The target was ribulose-phosphate 3-epimerase.

Target sequence: MPSAVVAPSLLAADHGDFAGGIRTIEEAGLGWVHLDIMDGHFVPNISFGPQVIAALRPRTKLHFDVHLMLTHPDRFVAAFAQAGAERLTVHVEADHDVATTLAAIKAAGLQAGIAMNPDTDPRRLLPYLDDVDLALCMTVFPGFGGQAFMPAVLESIRFLTAERTRRGAGFRLEVDGGINTETGCLCRQAGADTFVAGTAFFKAPDRRAFAQSLTA

Starting binder: MSPVQLSAEEQRAFQKAWYALMRSGELAVAAELASLYQALLDLSEAARDDDDDDDDEASRRRYVRAFRPILARLRSLLKRVFRRASRHHHHHQ

In silico complex, binder last:
Amino acid sequence: MPSAVVAPSLLAADHGDFAGGIRTIEEAGLGWVHLDIMDGHFVPNISFGPQVIAALRPRTKLHFDVHLMLTHPDRFVAAFAQAGAERLTVHVEADHDVATTLAAIKAAGLQAGIAMNPDTDPRRLLPYLDDVDLALCMTVFPGFGGQAFMPAVLESIRFLTAERTRRGAGFRLEVDGGINTETGCLCRQAGADTFVAGTAFFKAPDRRAFAQSLTA
Amino acid sequence: MSPVQLSAEEQRAFQKAWYALMRSGELAVAAELASLYQALLDLSEAARDDDDDDDDEASRRRYVRAFRPILARLRSLLKRVFRRASRHHHHHQ
């Protein structure tokens, strides 16, 4: 139902030149950037935080799609709102009262998202689907770029697609992990409409053509 | 260049082992496991980026030579973690 979107992940850009990564996304004609926030506890890596987002905010009009891979995402809603995030996506598996966190995100004037890991039962999202603008199905376990797509997640994508239809809901269905032309097609056929691509996007010989292949 | 790749099964095994080590407080072993996993991902990416087939037989052998010992060490750590988890489950019944 939502129009298709490609959101390149800045995690896969040159970390010494994030502004260059932003320009690359803009030159491909895209409107979103996916910003992966990792705390070293929820996932086995540390990425970047609100200061990077605040530095990038005035340099672009891109939509900031912020993915919080944090053990306690509820503690950082105000910080990311002040930094210029437009959507905060939090994990159902994280250590927080999910409903309270989603309400705080919306009270801060942001769009809210809910995410699940590949081995999480998508039924765990059911209580929250009327409270979010986006549901993220991770297609790899979060924490690293360059991991191979996990086809078993297609069942969760299909489940959430059917649930969106049953509710008459308008939330976006996002996928992140090992997304390229082939795996993007599989996810699109399963009902995904929002595609996070990292390494495959930044290393593509023709980034505009690559992005178009995900939405065709 | 497919011989230098981590499978979905290895990704899942890494994930489960890392969280088990973190929950048990074995932070140094968890860090070693994560470092080995990152090294394998880096080698896999480098092998994919090097797509000159005519010049790359020596390069391919170099990637496989670097990849195999790291993968063996990763697998050894995974076996230790899963053996420990199996004993723990057995004793709690």

All structures and outcomes below were computed, and none was measured in an experiment.

Given L6I+A20F, the model expected better binding than for the starting binder. In the binder's N-terminal loop, I6 only grazed target A148, just as the leucine had. Position 20, in helix 1, made no lasting contact with the target as either alanine or phenylalanine. The contacts therefore did not explain the gain, and neither substitution could be credited alone. Both were kept, making this design the incumbent.

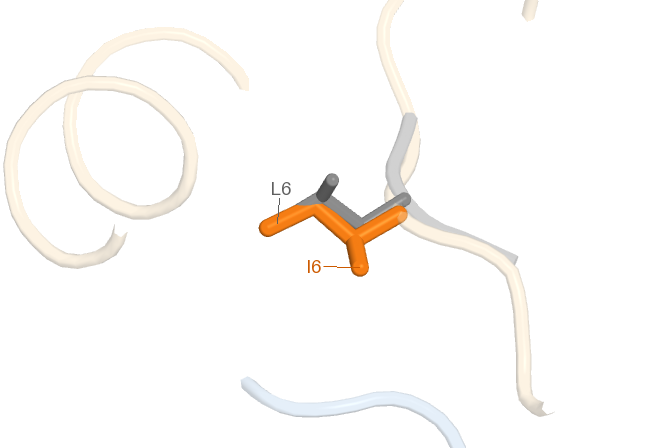
The L6I site, with the old side chain in gray and the new one in orange; target residues, blue in close-ups, were too distant to be drawn here. Dashes in these pictures mark polar contacts in a single prediction; the description keeps to bonds found in a majority of the models.

The binder bearing Q11M+R12T was predicted to underperform the incumbent by a wide margin. In helix 1, Q11 had rested against target V140, F141, Q147 and M150 while hydrogen bonding to the backbone of F141 and A148. Methionine has no amide to make those bonds, and it touched only F141. T12 still met target F141, as the arginine had, and also reached D119, but binder Y37 lost its hold on target Q147. The missing glutamine bonds seemed the likeliest cause, although the paired change left that unproven. Both substitutions were dropped.

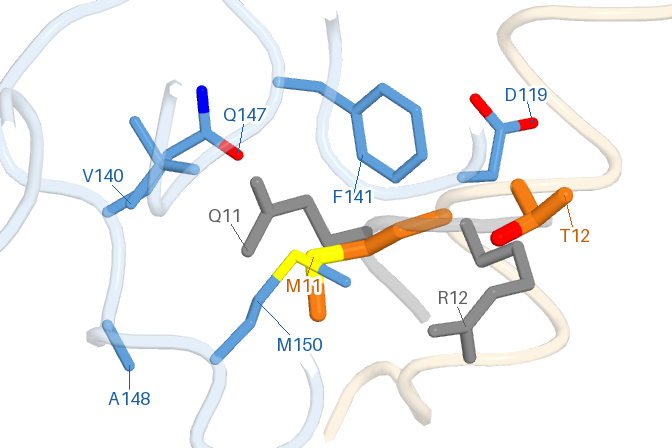
Q11M+R12T, shown with target D119, V140, F141, Q147, A148 and M150.

Basically, L41F pushed predicted binding downward. L41, in binder helix 2, had lain against target F144 and Q147, whereas the phenylalanine sat on G145 and G146. Binder Q11 also lost its hydrogen bond to the backbone of target F141. A rigid ring may have been too bulky to sit beside this glycine-rich loop without disturbing other contacts. The incumbent kept its leucine.

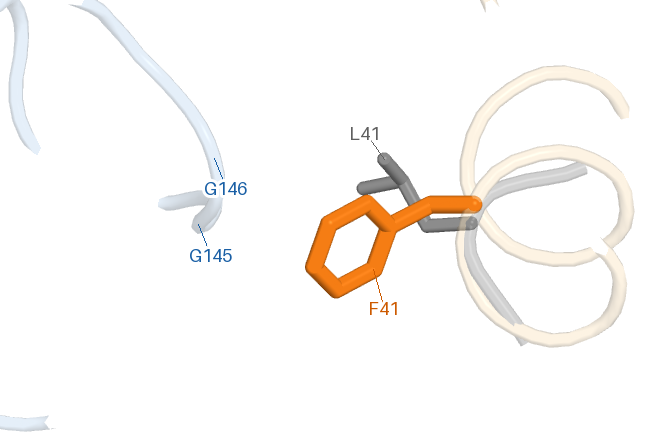
L41F beside target G145 and G146, with the old binder overlaid on the new pose.

Honestly, the D52I mutant looked like a wash in the prediction. This position lay in the binder's acidic loop after helix 2, and neither side chain engaged the target consistently. That was presumably why trading a charge for a hydrophobic group mattered so little. It was not carried forward.

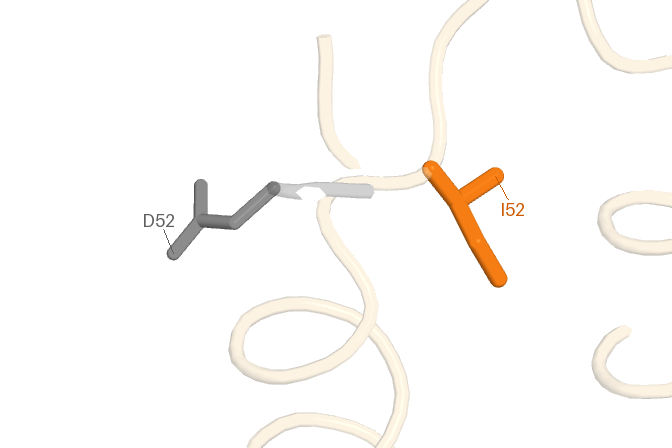
D52I, with the old binder overlaid on the new pose and no target residue near enough to draw.

When R48K+D49H was applied, binding was expected to persist essentially unchanged. Both positions lay at the end of helix 2, where residue 48 merely brushed target G146 as arginine or lysine. D49 had formed a salt bridge with target K203, and H49 leaned against that lysine instead. Apparently the charge pair was dispensable, or the new packing made up for it. The incumbent stayed.

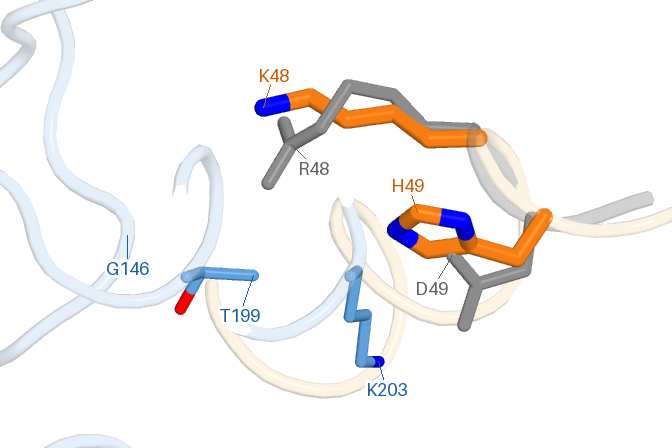
R48K+D49H, shown with target G146, T199 and K203.

The Q15M+D49Y variant probably bound the target better, going by the model. In helix 1, M15 kept the glutamine's contact with target F141 and added P44, a nonpolar pair well suited to a flexible, greasy side chain. In helix 2, Y49 gave up the salt bridge and lay against target T199 and K203. Binder E45 lost its salt bridge to K203 too, again suggesting that this lysine did not need an acidic partner. Either substitution could have supplied the gain, and both entered the incumbent.

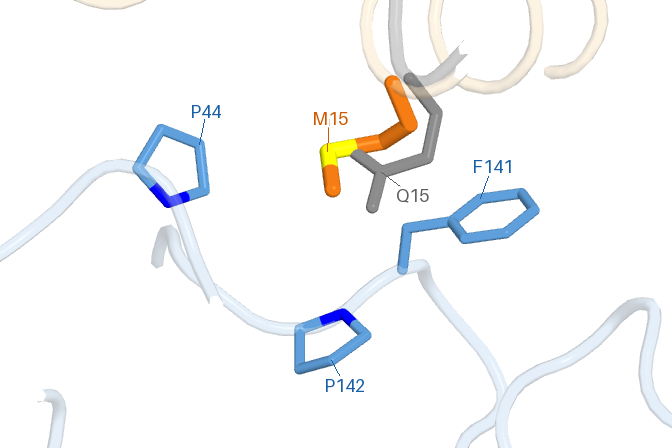
Q15M, shown with target P44, F141 and P142.

Given Y37A, the model expected diminished binding. From helix 2, the tyrosine had contacted target F144 and Q147 and hydrogen bonded to the latter, while alanine was too short to hold either. Binder Q11 also lost its bond to the backbone of target F141. Binder E45 picked up contacts with target G146 and T199, but these evidently did not make up for the ring and its hydroxyl. Y37 was retained.

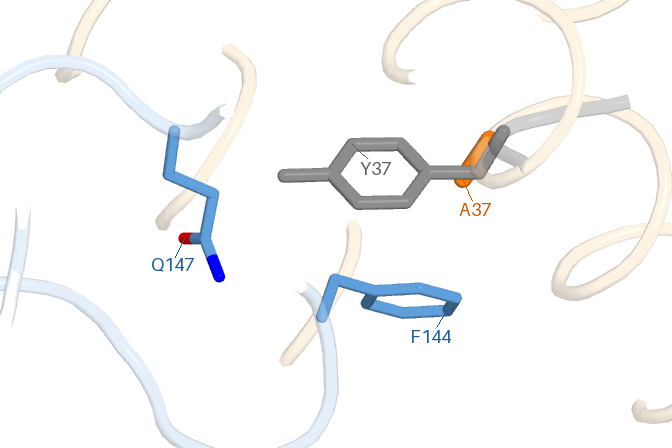
Y37A, shown with target F144 and Q147.

The binder bearing F14V+W18Q fell far short of the incumbent in the prediction. In helix 1, F14 had sat against target P44 and F144, and W18 had covered target H41, V43 and P44. With both rings gone, the model could not place the binder reliably, so there were no new contacts to interpret. The aromatic pair likely anchored the helix around target P44, although this design could not separate their roles. It was discarded.

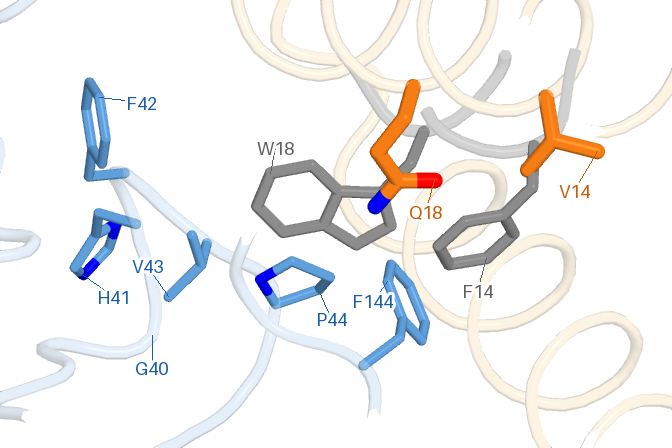
F14V+W18Q, shown with target G40 through P44 and F144.

Basically, R12V+Y49R sent computed binding downward. In the incumbent's helix 1, R12 had formed a salt bridge with target D119 and lain along F141 and M150, but valine kept only F141. In helix 2, R49 made no stable contact where the tyrosine had met target T199 and K203, perhaps because arginine and lysine repel each other. Either loss could have accounted for the drop, and neither substitution was kept.

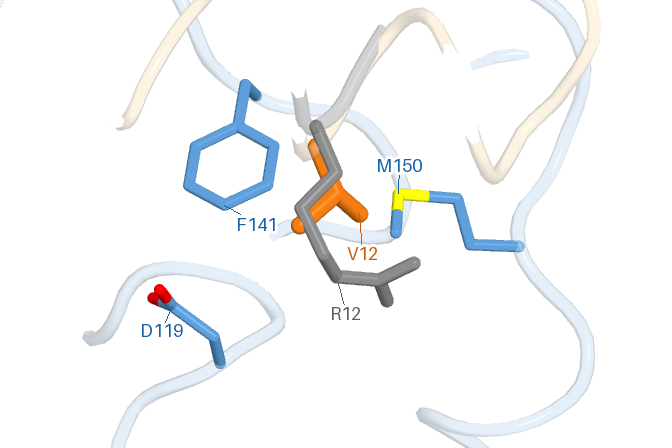
R12V, shown with target D119, F141 and M150.

Honestly, the Q5V+Y19R mutant looked like a step backward for predicted binding. In the N-terminal loop, Q5 had only skimmed target A148, and valine lost even that. In helix 1, Y19 had hydrogen bonded to the backbone of target F42, whereas R19 formed a salt bridge with target D119. With one polar interaction exchanged for another, the contacts offered no clear reason for the decline. The incumbent stood.

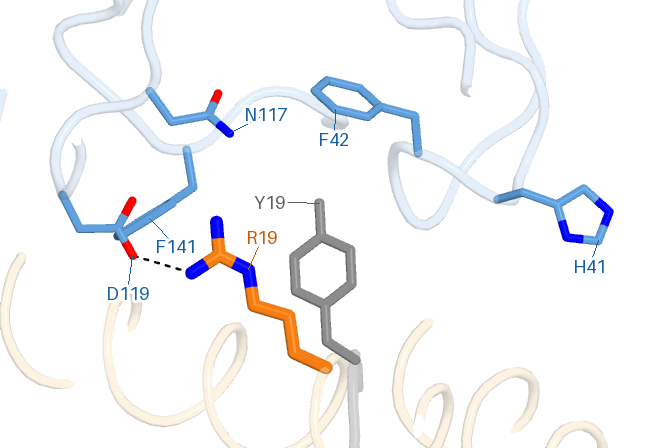
Y19R, shown with target H41, F42, N117, D119 and F141.

When L41S was applied, binding was predicted to strengthen. The helix 2 serine gave up the leucine's contact with target Q147, but stayed against F144 and added a hydrogen bond to the backbone of G145. The binder's N-terminal loop also engaged, with Q5 settling on target A148 and I6 touching Q147 and bonding backbone to backbone with G146. Taken with L41F, this suggested that the exposed backbone of the target's glycine-rich loop preferred a small polar neighbor to a bulky one. S41 joined the incumbent.

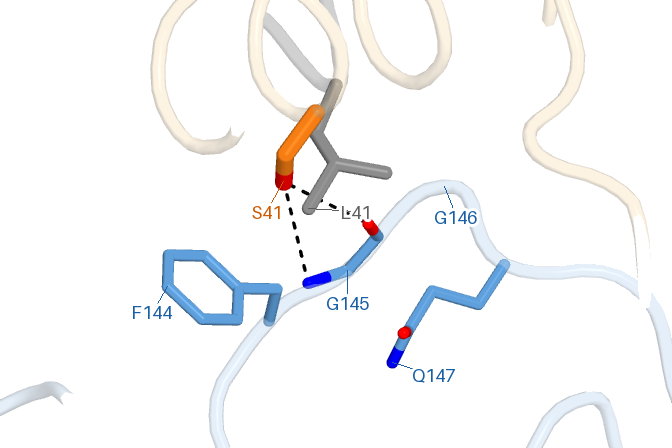
L41S, shown with target F144, G145, G146 and Q147.

The F14I variant probably bound the target far worse, according to the model. Isoleucine held neither target P44 nor F144, and the binder shifted position. Binder M15 and W18 moved onto target F144, while the N-terminal loop lost the contacts it had just gained. This design isolated position 14 of helix 1 and implied that hydrophobicity alone was insufficient there, since a β-branched side chain lacks the reach and flat face of a ring. F14 stayed.

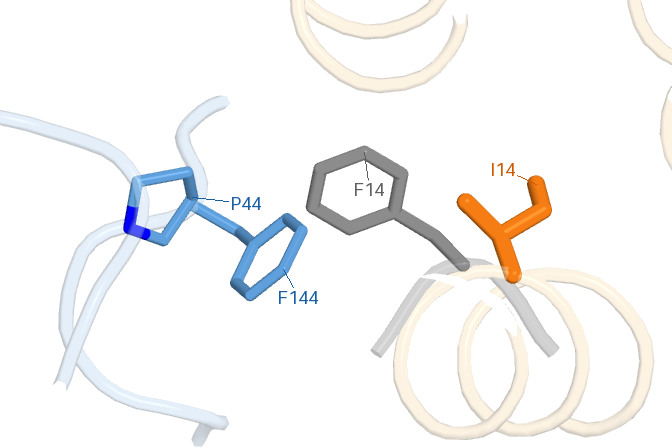
F14I, shown with target P44 and F144.

Given Q5I, the model expected roughly unaltered binding. The isoleucine in the N-terminal loop lay against target Q147 and A148, as the glutamine had, so the amide seemed unimportant here. Binder I6 gained packing with target G146, and binder Q11 with target V140, to no clear benefit. The substitution was left out.

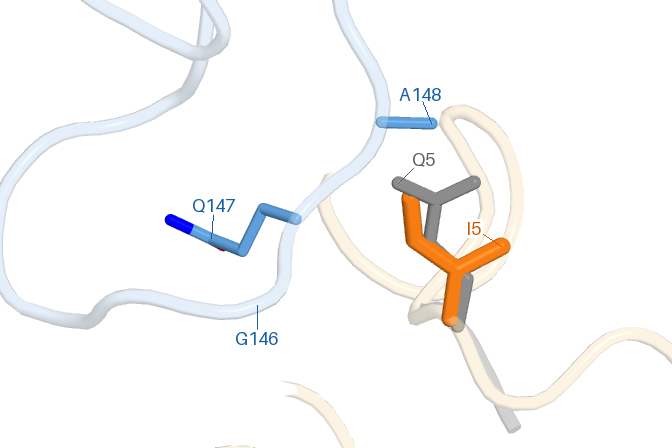
Q5I, shown with target G146, Q147 and A148.

The binder bearing Y19R alone was predicted to perform like the incumbent. Position 19 again exchanged its bond to the backbone of target F42 for a salt bridge with D119. Meanwhile, binder R12 lost its own bridge to D119 and its contact with target F141, and binder Q11 gained packing with target V140, F141 and M150. One arginine seemingly just took over from the other. Because the incumbent had since acquired S41, this result did not pin the earlier Q5V+Y19R decline on Q5V. Y19 was kept.

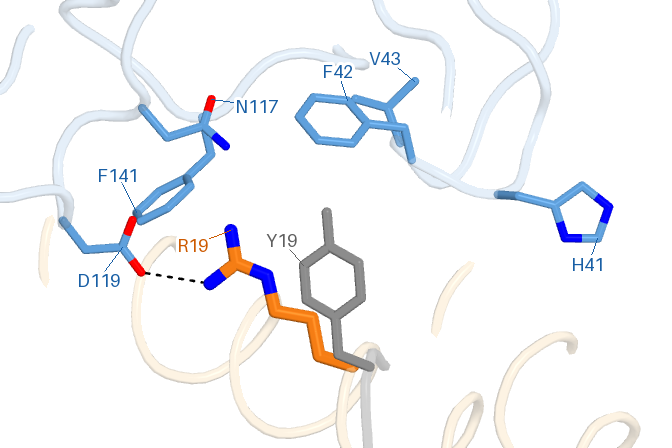
Y19R, shown with target H41, F42, V43, N117, D119 and F141.

The S2P+Y19R variant probably bound about as well as the incumbent, as modelled. Position 2, near the binder's N-terminus, had no persistent target contact as serine or proline. R19 repeated the same exchange, taking over target D119 from binder R12, so the proline appeared to add nothing. Neither substitution was adopted.

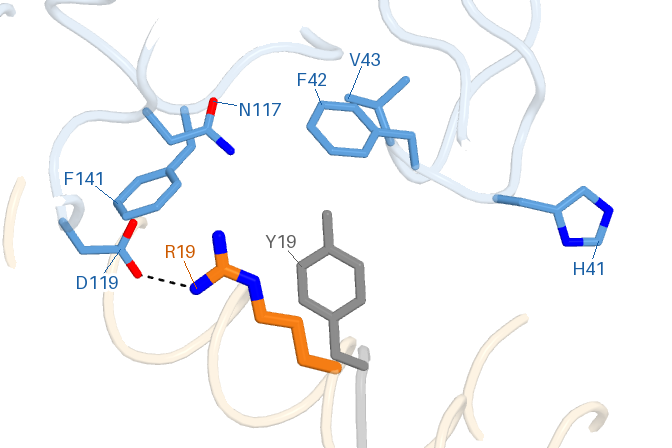
Y19R in the S2P+Y19R design, shown with target H41, F42, V43, N117, D119 and F141.

The best design overall carried L6I+Q15M+A20F+L41S+D49Y. It was predicted to bind far better than the starting binder, and its interface was modelled with confidence.

Final binder: MSPVQISAEEQRAFMKAWYFLMRSGELAVAAELASLYQALSDLSEAARYDDDDDDDEASRRRYVRAFRPILARLRSLLKRVFRRASRHHHHHQ

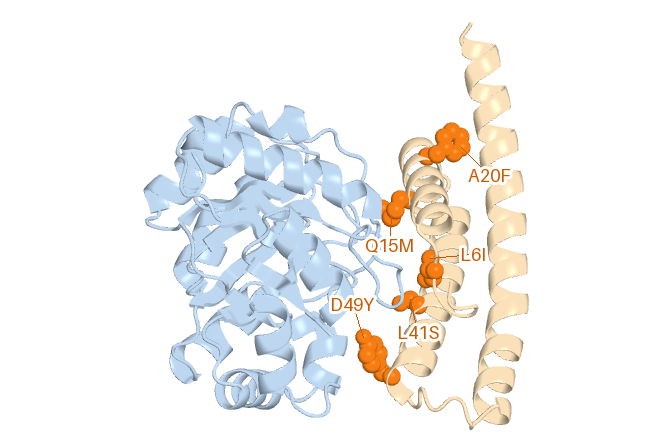
The whole final complex, with the target in pale blue, the binder in pale orange and the side chains that differ from the start as orange spheres.

Overall, the predictions favored a binder that gripped two target loops, G40 to N45 and V140 to M150, with aromatic rings on their nonpolar surfaces and hydrogen bonds to their backbone. On binder helix 1, that meant phenylalanine at 14 against target P44 and F144. On evidence from paired substitutions, it also meant tryptophan at 18, a backbone-bonding glutamine at 11, methionine at 15, and an arginine within reach of target D119, supplied by position 12. On helix 2, the model preferred tyrosine at 37 against target F144 and Q147, a small hydrogen-bonding residue at 41 beside target G145, and possibly tyrosine at 49 against target T199, A200 and K203.

The predictions argued against shrinking the interface aromatics or adding bulk at binder position 41 and, less certainly, against removing the Q11 amide or placing arginine near target K203. The changes tried at binder positions 2, 5, 19, 48 and 52 brought no predicted gain.